Q: The target is the C-terminal concanavalin A-like domain of a Bacillales beta-xylosidase-type protein: MAEYYKLDRGIDVGNIILSSANIGDPSIQGSFKQQDGRYEIVAGGEDIWGVRDQFHFAYVVHTGDFDFKVRLKSLDMPHLYTKAGIMARAALDADSPHVYMMAFPDNSLRNKNNGGCEFQYRETAGGDSVAIYPDDYTTVPPEFPVQYPDAWLRLKRSGDEFTAFHSSDGRSWKRYTQFAMKLPHECYLGLAITSHASEAAVTAVATDLTLE

The starting design is a 94-residue minibinder: MTPEEKFDRLLELVEKYPEEAKEEVIAEARKIKKKMTPEDREEIREKAKEALHARLAELHTAYYRGLPDEEIDFIEARIDVYKEMKRVLFFEPD

Predicted structure:
Amino acid sequence: MAEYYKLDRGIDVGNIILSSANIGDPSIQGSFKQQDGRYEIVAGGEDIWGVRDQFHFAYVVHTGDFDFKVRLKSLDMPHLYTKAGIMARAALDADSPHVYMMAFPDNSLRNKNNGGCEFQYRETAGGDSVAIYPDDYTTVPPEFPVQYPDAWLRLKRSGDEFTAFHSSDGRSWKRYTQFAMKLPHECYLGLAITSHASEAAVTAVATDLTLE
Amino acid sequence: MTPEEKFDRLLELVEKYPEEAKEEVIAEARKIKKKMTPEDREEIREKAKEALHARLAELHTAYYRGLPDEEIDFIEARIDVYKEMKRVLFFEPD
Repeated sequence: MAEYYKLDRGIDVGNIILSSANIGDPSIQGSFKQQDGRYEIVAGGEDIWGVRDQFHFAYVVHTGDFDFKVRLKSLDMPHLYTKAGIMARAALDADSPHVYMMAFPDNSLRNKNNGGCEFQYRETAGGDSVAIYPDDYTTVPPEFPVQYPDAWLRLKRSGDEFTAFHSSDGRSWKRYTQFAMKLPHECYLGLAITSHASEAAVTAVATDLTLE
Repeated sequence: MTPEEKFDRLLELVEKYPEEAKEEVIAEARKIKKKMTPEDREEIREKAKEALHARLAELHTAYYRGLPDEEIDFIEARIDVYKEMKRVLFFEPD
């Protein structure tokens, strides 16, 4: 009975089983659980930005090309720049290269055109983080709006080419960007969440996670 | 002055006086819009994009570093003007 609970991660039949880790020693340790296709991530961390990251990462080790889709059903807002999304990461080190298709919470009252989703990356270990913005960033409503519980994100890899998409229904996908970057053939792929608040945690809830 | 040279002058004003100069900068952007050749339009579009994206990255970094509200407000004031300049130049009907 007790041993069964310790190995519970294999019970979520028909759904991808994720491992989890705290990256970069966040002050508030995160946690992860999944059941019946529902993925619940609790995260601390100061940010995923700059030259090093602090966050909670729920992931698989994946080799080669992929097409990763997920629905973010909810994301708390301890900060305007709390982040949750799909990350492909070279290593679990805090300064690792990665690509990241993410969403902010519903911060629309503050950042009308910046309360949606974003593609971010770090190209080299210990390098700076960069965000890619849409050309028509100034539009109202935003080009890539995020409306929980229907914030759908997608990240595809074909060799060194990454394509990020957004959807409001999980069926019609709009391309956010296509970006070339070297990343190891074998990478860590999953859900990355940071509270962006060293003294507060965030809870993210995801469903409909597929990996092809 | 060419439309591109006039636009460079507007960027300098926004970087220093985003709140004080906003109305004048927008009025001048409308004048630039009327005189842009297709070549001017492409060059000015890239400069405006770079200026706005640089300030958005600056804002991300300001929150990352926990800078004071006054510094955040100054970055946001410049973003607001750059957004309005782009709207007028490239998205508002002729």

Where do they meet?

A: Binder helices 3 and 4 lie against a site made mostly of loops. The target offers aromatic rings at W49, Y81, Y133 and Y137, and charges at D47, R110 and D135. All structures and changes in binding here come from computation, with no measurement to confirm them.

Q: Binder H53 rests against target Y133, while binder Y63 touches target H79 and Y81 and hydrogen-bonds to R110. What do H53->V and Y63->W do?

A: The design is far inferior by the score, with no reliable placement on the target. Valine may cover too little of Y133, or tryptophan may fit poorly where tyrosine sat.

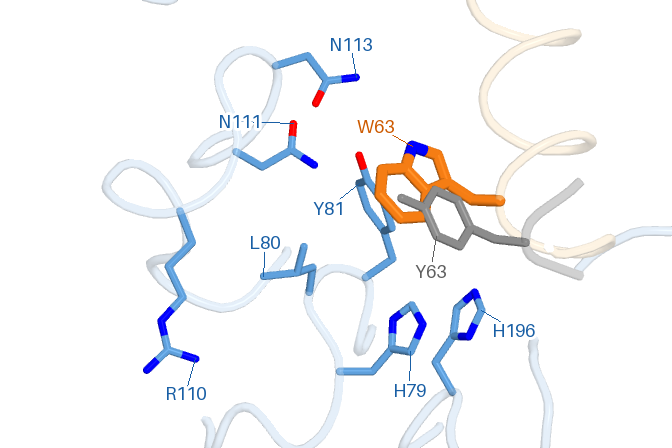
Y63->W near target H79, Y81 and R110, with the old side chain gray, the new one orange and target residues blue. These views use one predicted model apiece and draw its polar contacts as dashes; the discussion ignores those that don't recur across predictions.

Q: Binder L56 lies against target Y133 and Y137, and binder Y64 against D47, W49 and G50. How about L56->Y with Y64->V?

A: Binding is predicted to be much weaker, and the pose is uncertain. A ring at 56 might crowd the target's tyrosines, though either edit could be responsible.

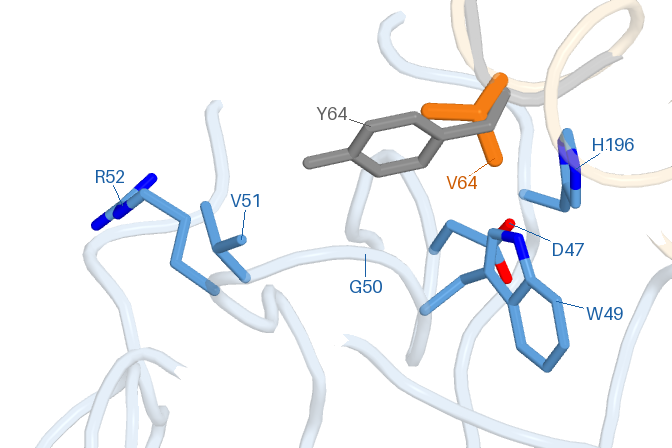
Y64->V, overlaid on the earlier pose, near target D47, W49 and G50.

Q: Binder L52 contacts target Y137, and L59 grazes Y81. Binder H60 meets target W49 and Y81 and hydrogen-bonds to Y133. What follows from L52->W, L59->I and H60->I?

A: They are predicted to destabilize the complex greatly, and no dependable pose emerges. Isoleucine cannot make histidine's hydrogen bond, but the cause remains open. The starting design stays in place.

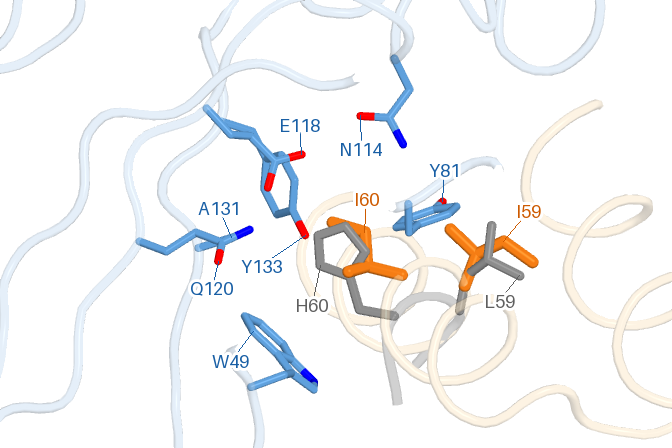
H60->I and L59->I, overlaid on the earlier pose, near target W49, Y81 and Y133.

Q: Binder H53 sits on target Y133, Y64 on the D47 to G50 loop, and binder K83 on T138. What about H53->F, Y64->S and K83->R?

A: This is expected to be a stronger binder, and becomes the best design so far. F53 keeps the Y133 contact, S64 hydrogen-bonds to target D47, and R83 to the target backbone at K112, Y137 and T139. Binder R45 gains a salt bridge with D135, and H60 switches its hydrogen bond from Y133 to target K83. Arginine's extra donors plausibly suit exposed loop backbone, though the credit cannot be divided.

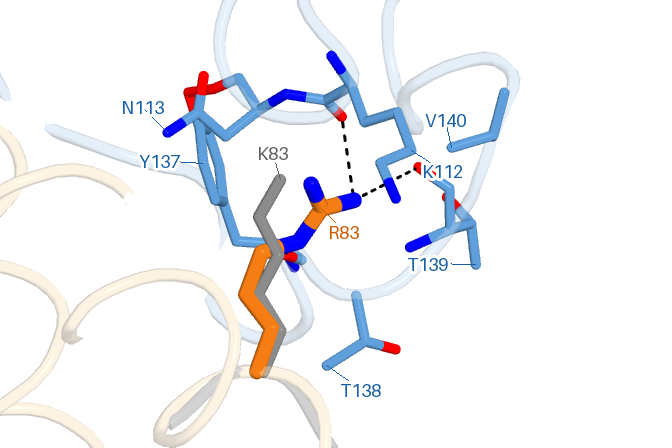
K83->R near target K112, N113, Y137 and T139.

Q: Binder R45 pairs with target D135, I79 touches N113, and F91 touches D136 and T138. How do R45->E, I79->F and F91->Y fare?

A: Much weaker binding is predicted, without a trustworthy pose. Charge repulsion is one candidate, since glutamate replaces the partner of an aspartate.

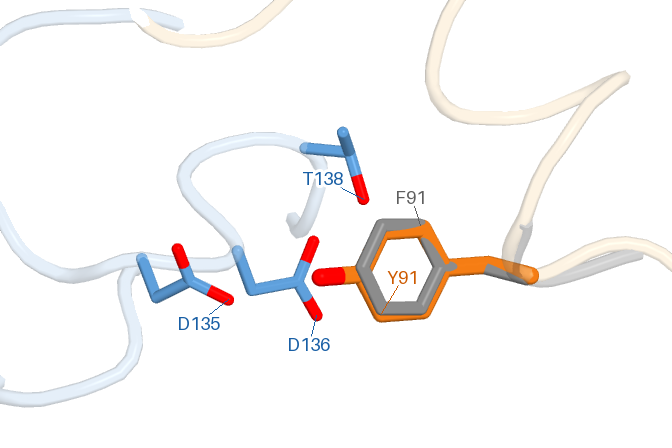
F91->Y, overlaid on the earlier pose, near target D135, D136 and T138.

Q: The backbone of binder A57 hydrogen-bonds to target Y133, and F91 lies on D136 and T138. What comes of A57->N and F91->E?

A: The pair is predicted to stabilize the complex greatly, giving a new best design so far. N57 rests on target A131 and hydrogen-bonds to its backbone, while E91 only brushes T138. Binder H60 now reaches F104 and bonds to E118 in place of target K83, and binder L52 and R83 lose contacts with Y137. An amide anchored on a strand is an appealing explanation, but E91 may contribute too.

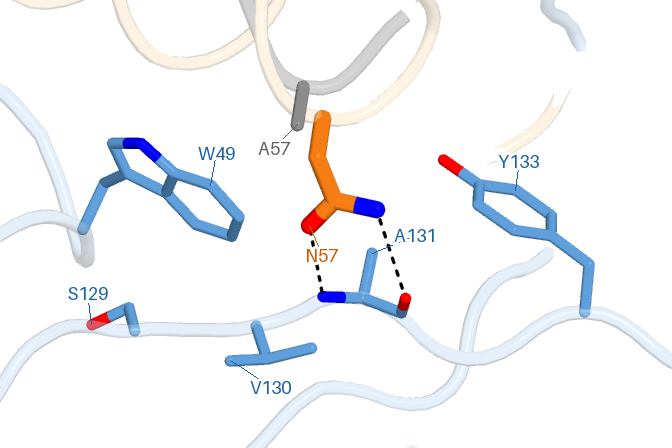
A57->N near target V130, A131 and Y133.

Q: Binder L56 sits against target Y133 and Y137, and L59 against Y81. What happens with L56->F and L59->Q?

A: This design is inferior by the score. F56 keeps both tyrosine contacts, but Q59 hardly reaches Y81. Reduced nonpolar packing there may be the cost.

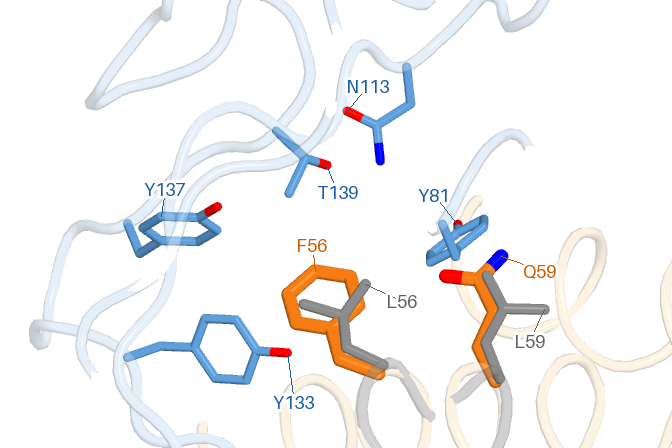
L56->F and L59->Q near target Y81, Y133 and Y137.

Q: Binder N57 bonds to target A131, L59 contacts Y81, and I79 skims N113. And N57->S, L59->P and I79->M?

A: A far weaker binder is expected, and its position is unresolved. Proline probably disrupts helix 3, and serine may be too short to reach A131.

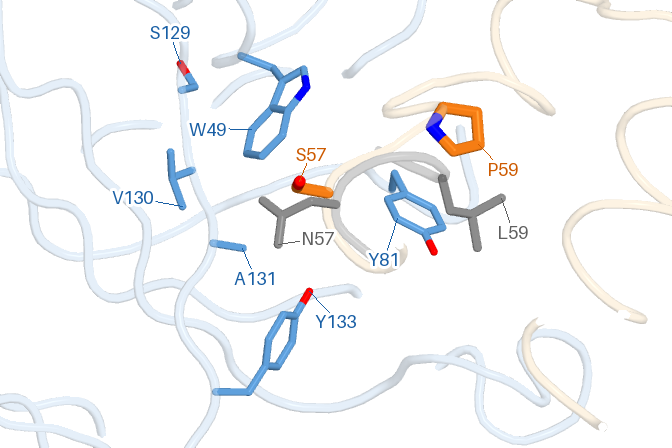
N57->S and L59->P, overlaid on the earlier pose, near target Y81 and A131.

Q: Binder N57 holds the backbone of target A131, and S64 bonds to D47 and touches W49. What do N57->D and S64->F give?

A: The design is predicted to bind much more weakly. D57 hydrogen-bonds to target Y133 instead of A131, F64 lies across D47, W49 and G50, and binder K49 loses its packing against D135. Aspartate cannot donate to a backbone carbonyl, which may matter, as may the lost serine hydrogen bond.

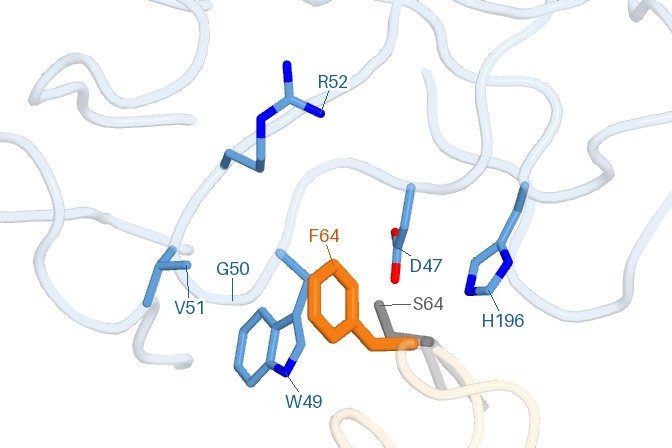
S64->F near target D47, W49 and G50.

Q: Binder F53 leans on target Y133, and L59 on Y81. How about F53->T and L59->I?

A: Weaker binding is predicted. T53 still meets Y133, but I59 scarcely touches Y81, and binder K49 again loses packing against D135. Both new residues are beta-branched, which helices tend to disfavor, and they may cover the target's rings less well.

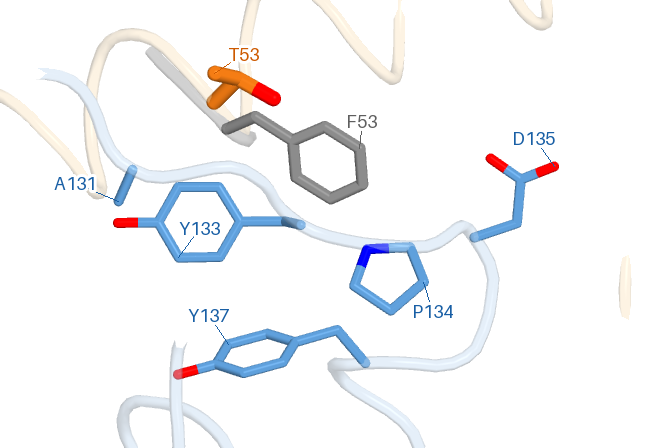
F53->T near target Y133, P134 and D135.

Q: Binder K49 forms a salt bridge with target D135, S64 bonds to D47, and E76 grazes N113. What about K49->R, S64->N and E76->W?

A: By the score it is far inferior. No credible pose is found, so there are no contacts to explain why.

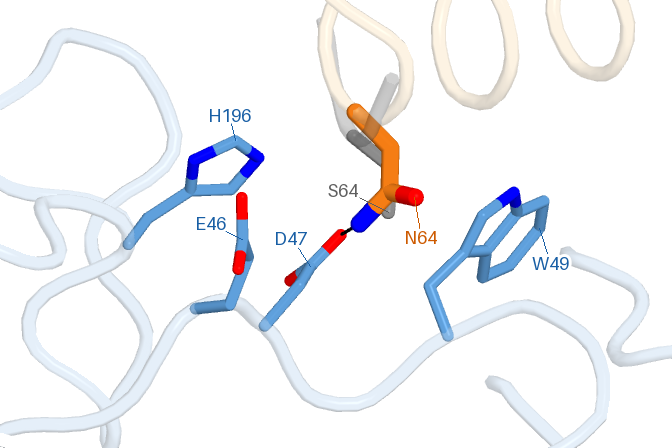
S64->N near target E46, D47 and W49.

Q: Binder F53 contacts target Y133, while R83 now only brushes K112, N113, T139 and V140. What is the effect of F53->I and R83->E?

A: They are predicted to destabilize the complex severely. I53 stays on Y133, but E83 finds no lasting partner. Binder L59 leaves Y81 and K49 loses packing on D135, although binder D80 gains a salt bridge with K112 and H60 a bond to Y133. Losing the ring at 53 or reversing the charge at 83 could each unsettle the fit.

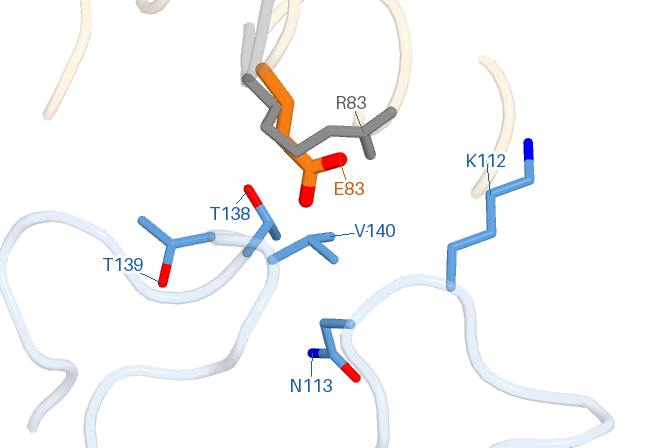
R83->E near target K112, N113, T139 and V140.

Q: Binder K49 pairs with target D135, and E76 skims N113. Binder H60 sits among target W49, Y81 and F104, bonded to E118. What of K49->N, H60->M and E76->Q?

A: Predicted binding is essentially unchanged, so the edits are not kept. Binder N49 hydrogen-bonds to D135, M60 retains the aromatic neighbors but loses E118, and Q76 touches K112 and bonds to N113. Binder L59 and S64 lose some packing. Gains and losses may cancel.

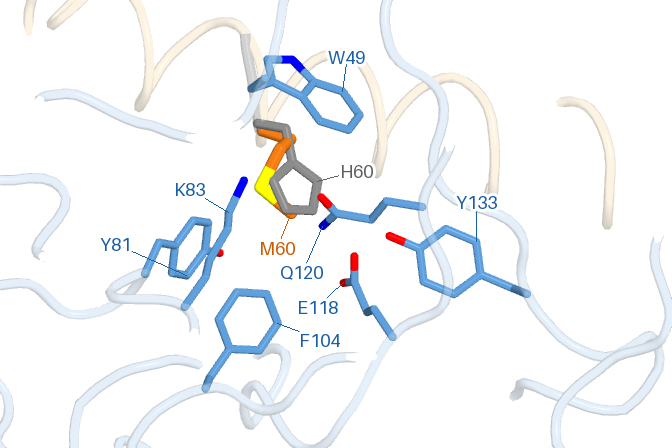
H60->M near target W49, Y81, F104 and E118.

Q: Binder K49 pairs with target D135, L59 rests on Y81, and S64 bonds to D47. How do K49->N, L59->M and S64->L turn out?

A: The design is predicted to bind more tightly and becomes the best design so far. Binder N49 hydrogen-bonds to D135, M59 lies on Y81, and L64 on target E46 and W49. Binder H60 regains its bond to target K83, and R83 settles against N113. Since N49 also appeared in the unchanged design, nonpolar packing at 59 or 64 is a plausible, unproven source of the gain.

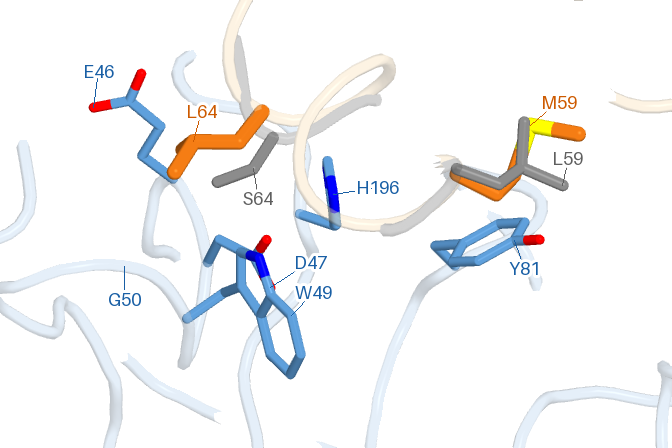
S64->L and L59->M near target E46, W49 and Y81.

Q: Binder F53 rests on target Y133, and K86 engages D135 through a salt bridge and a backbone hydrogen bond. What about F53->Y and K86->R?

A: It is expected to be a much weaker binder, with no reliable pose. Both edits are conservative, and the contacts do not explain the drop.

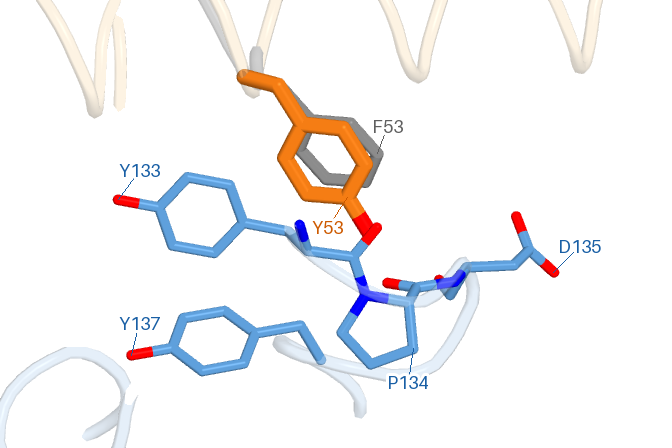
F53->Y, overlaid on the earlier pose, near target Y133, P134 and D135.

Q: Which design is best overall?

A: It carries K49->N, H53->F, A57->N, L59->M, Y64->L, K83->R and F91->E. It is far superior to the start by the score, and its interface is modelled with confidence.

Its sequence is: MTPEEKFDRLLELVEKYPEEAKEEVIAEARKIKKKMTPEDREEIREKANEALFARLNEMHTAYLRGLPDEEIDFIEARIDVYREMKRVLFEEPD

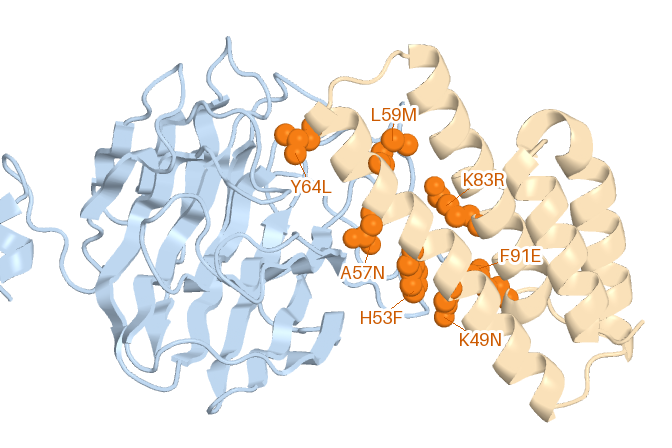
The whole final complex, with the target pale blue, the binder pale orange and side chains that differ from the start as orange spheres.

Q: What does this target want from a binder?

A: The predictions favor a helix that covers the target's aromatic rings: binder F53 and L56 on Y133, M59 and Y63 on Y81, and L64 on target W49. Polar anchors sit among them. Binder N57 bonds to the A131 backbone, T61 to target W49, and H60 to target K83, E118 and Q120, though methionine at 60 appears tolerable.

Around the edge, they favor complementary partners. Binder R45, K86 and N49 engage target D135, binder D73 and E76 pair with R110, and binder R83 lies against N113 and T138.

They argue against acids at binder 45, 57 or 83, beta-branched residues at 53 or 59, rings at 56, and proline within helix 3. Every edit came with others, so these warnings are inferences from combinations.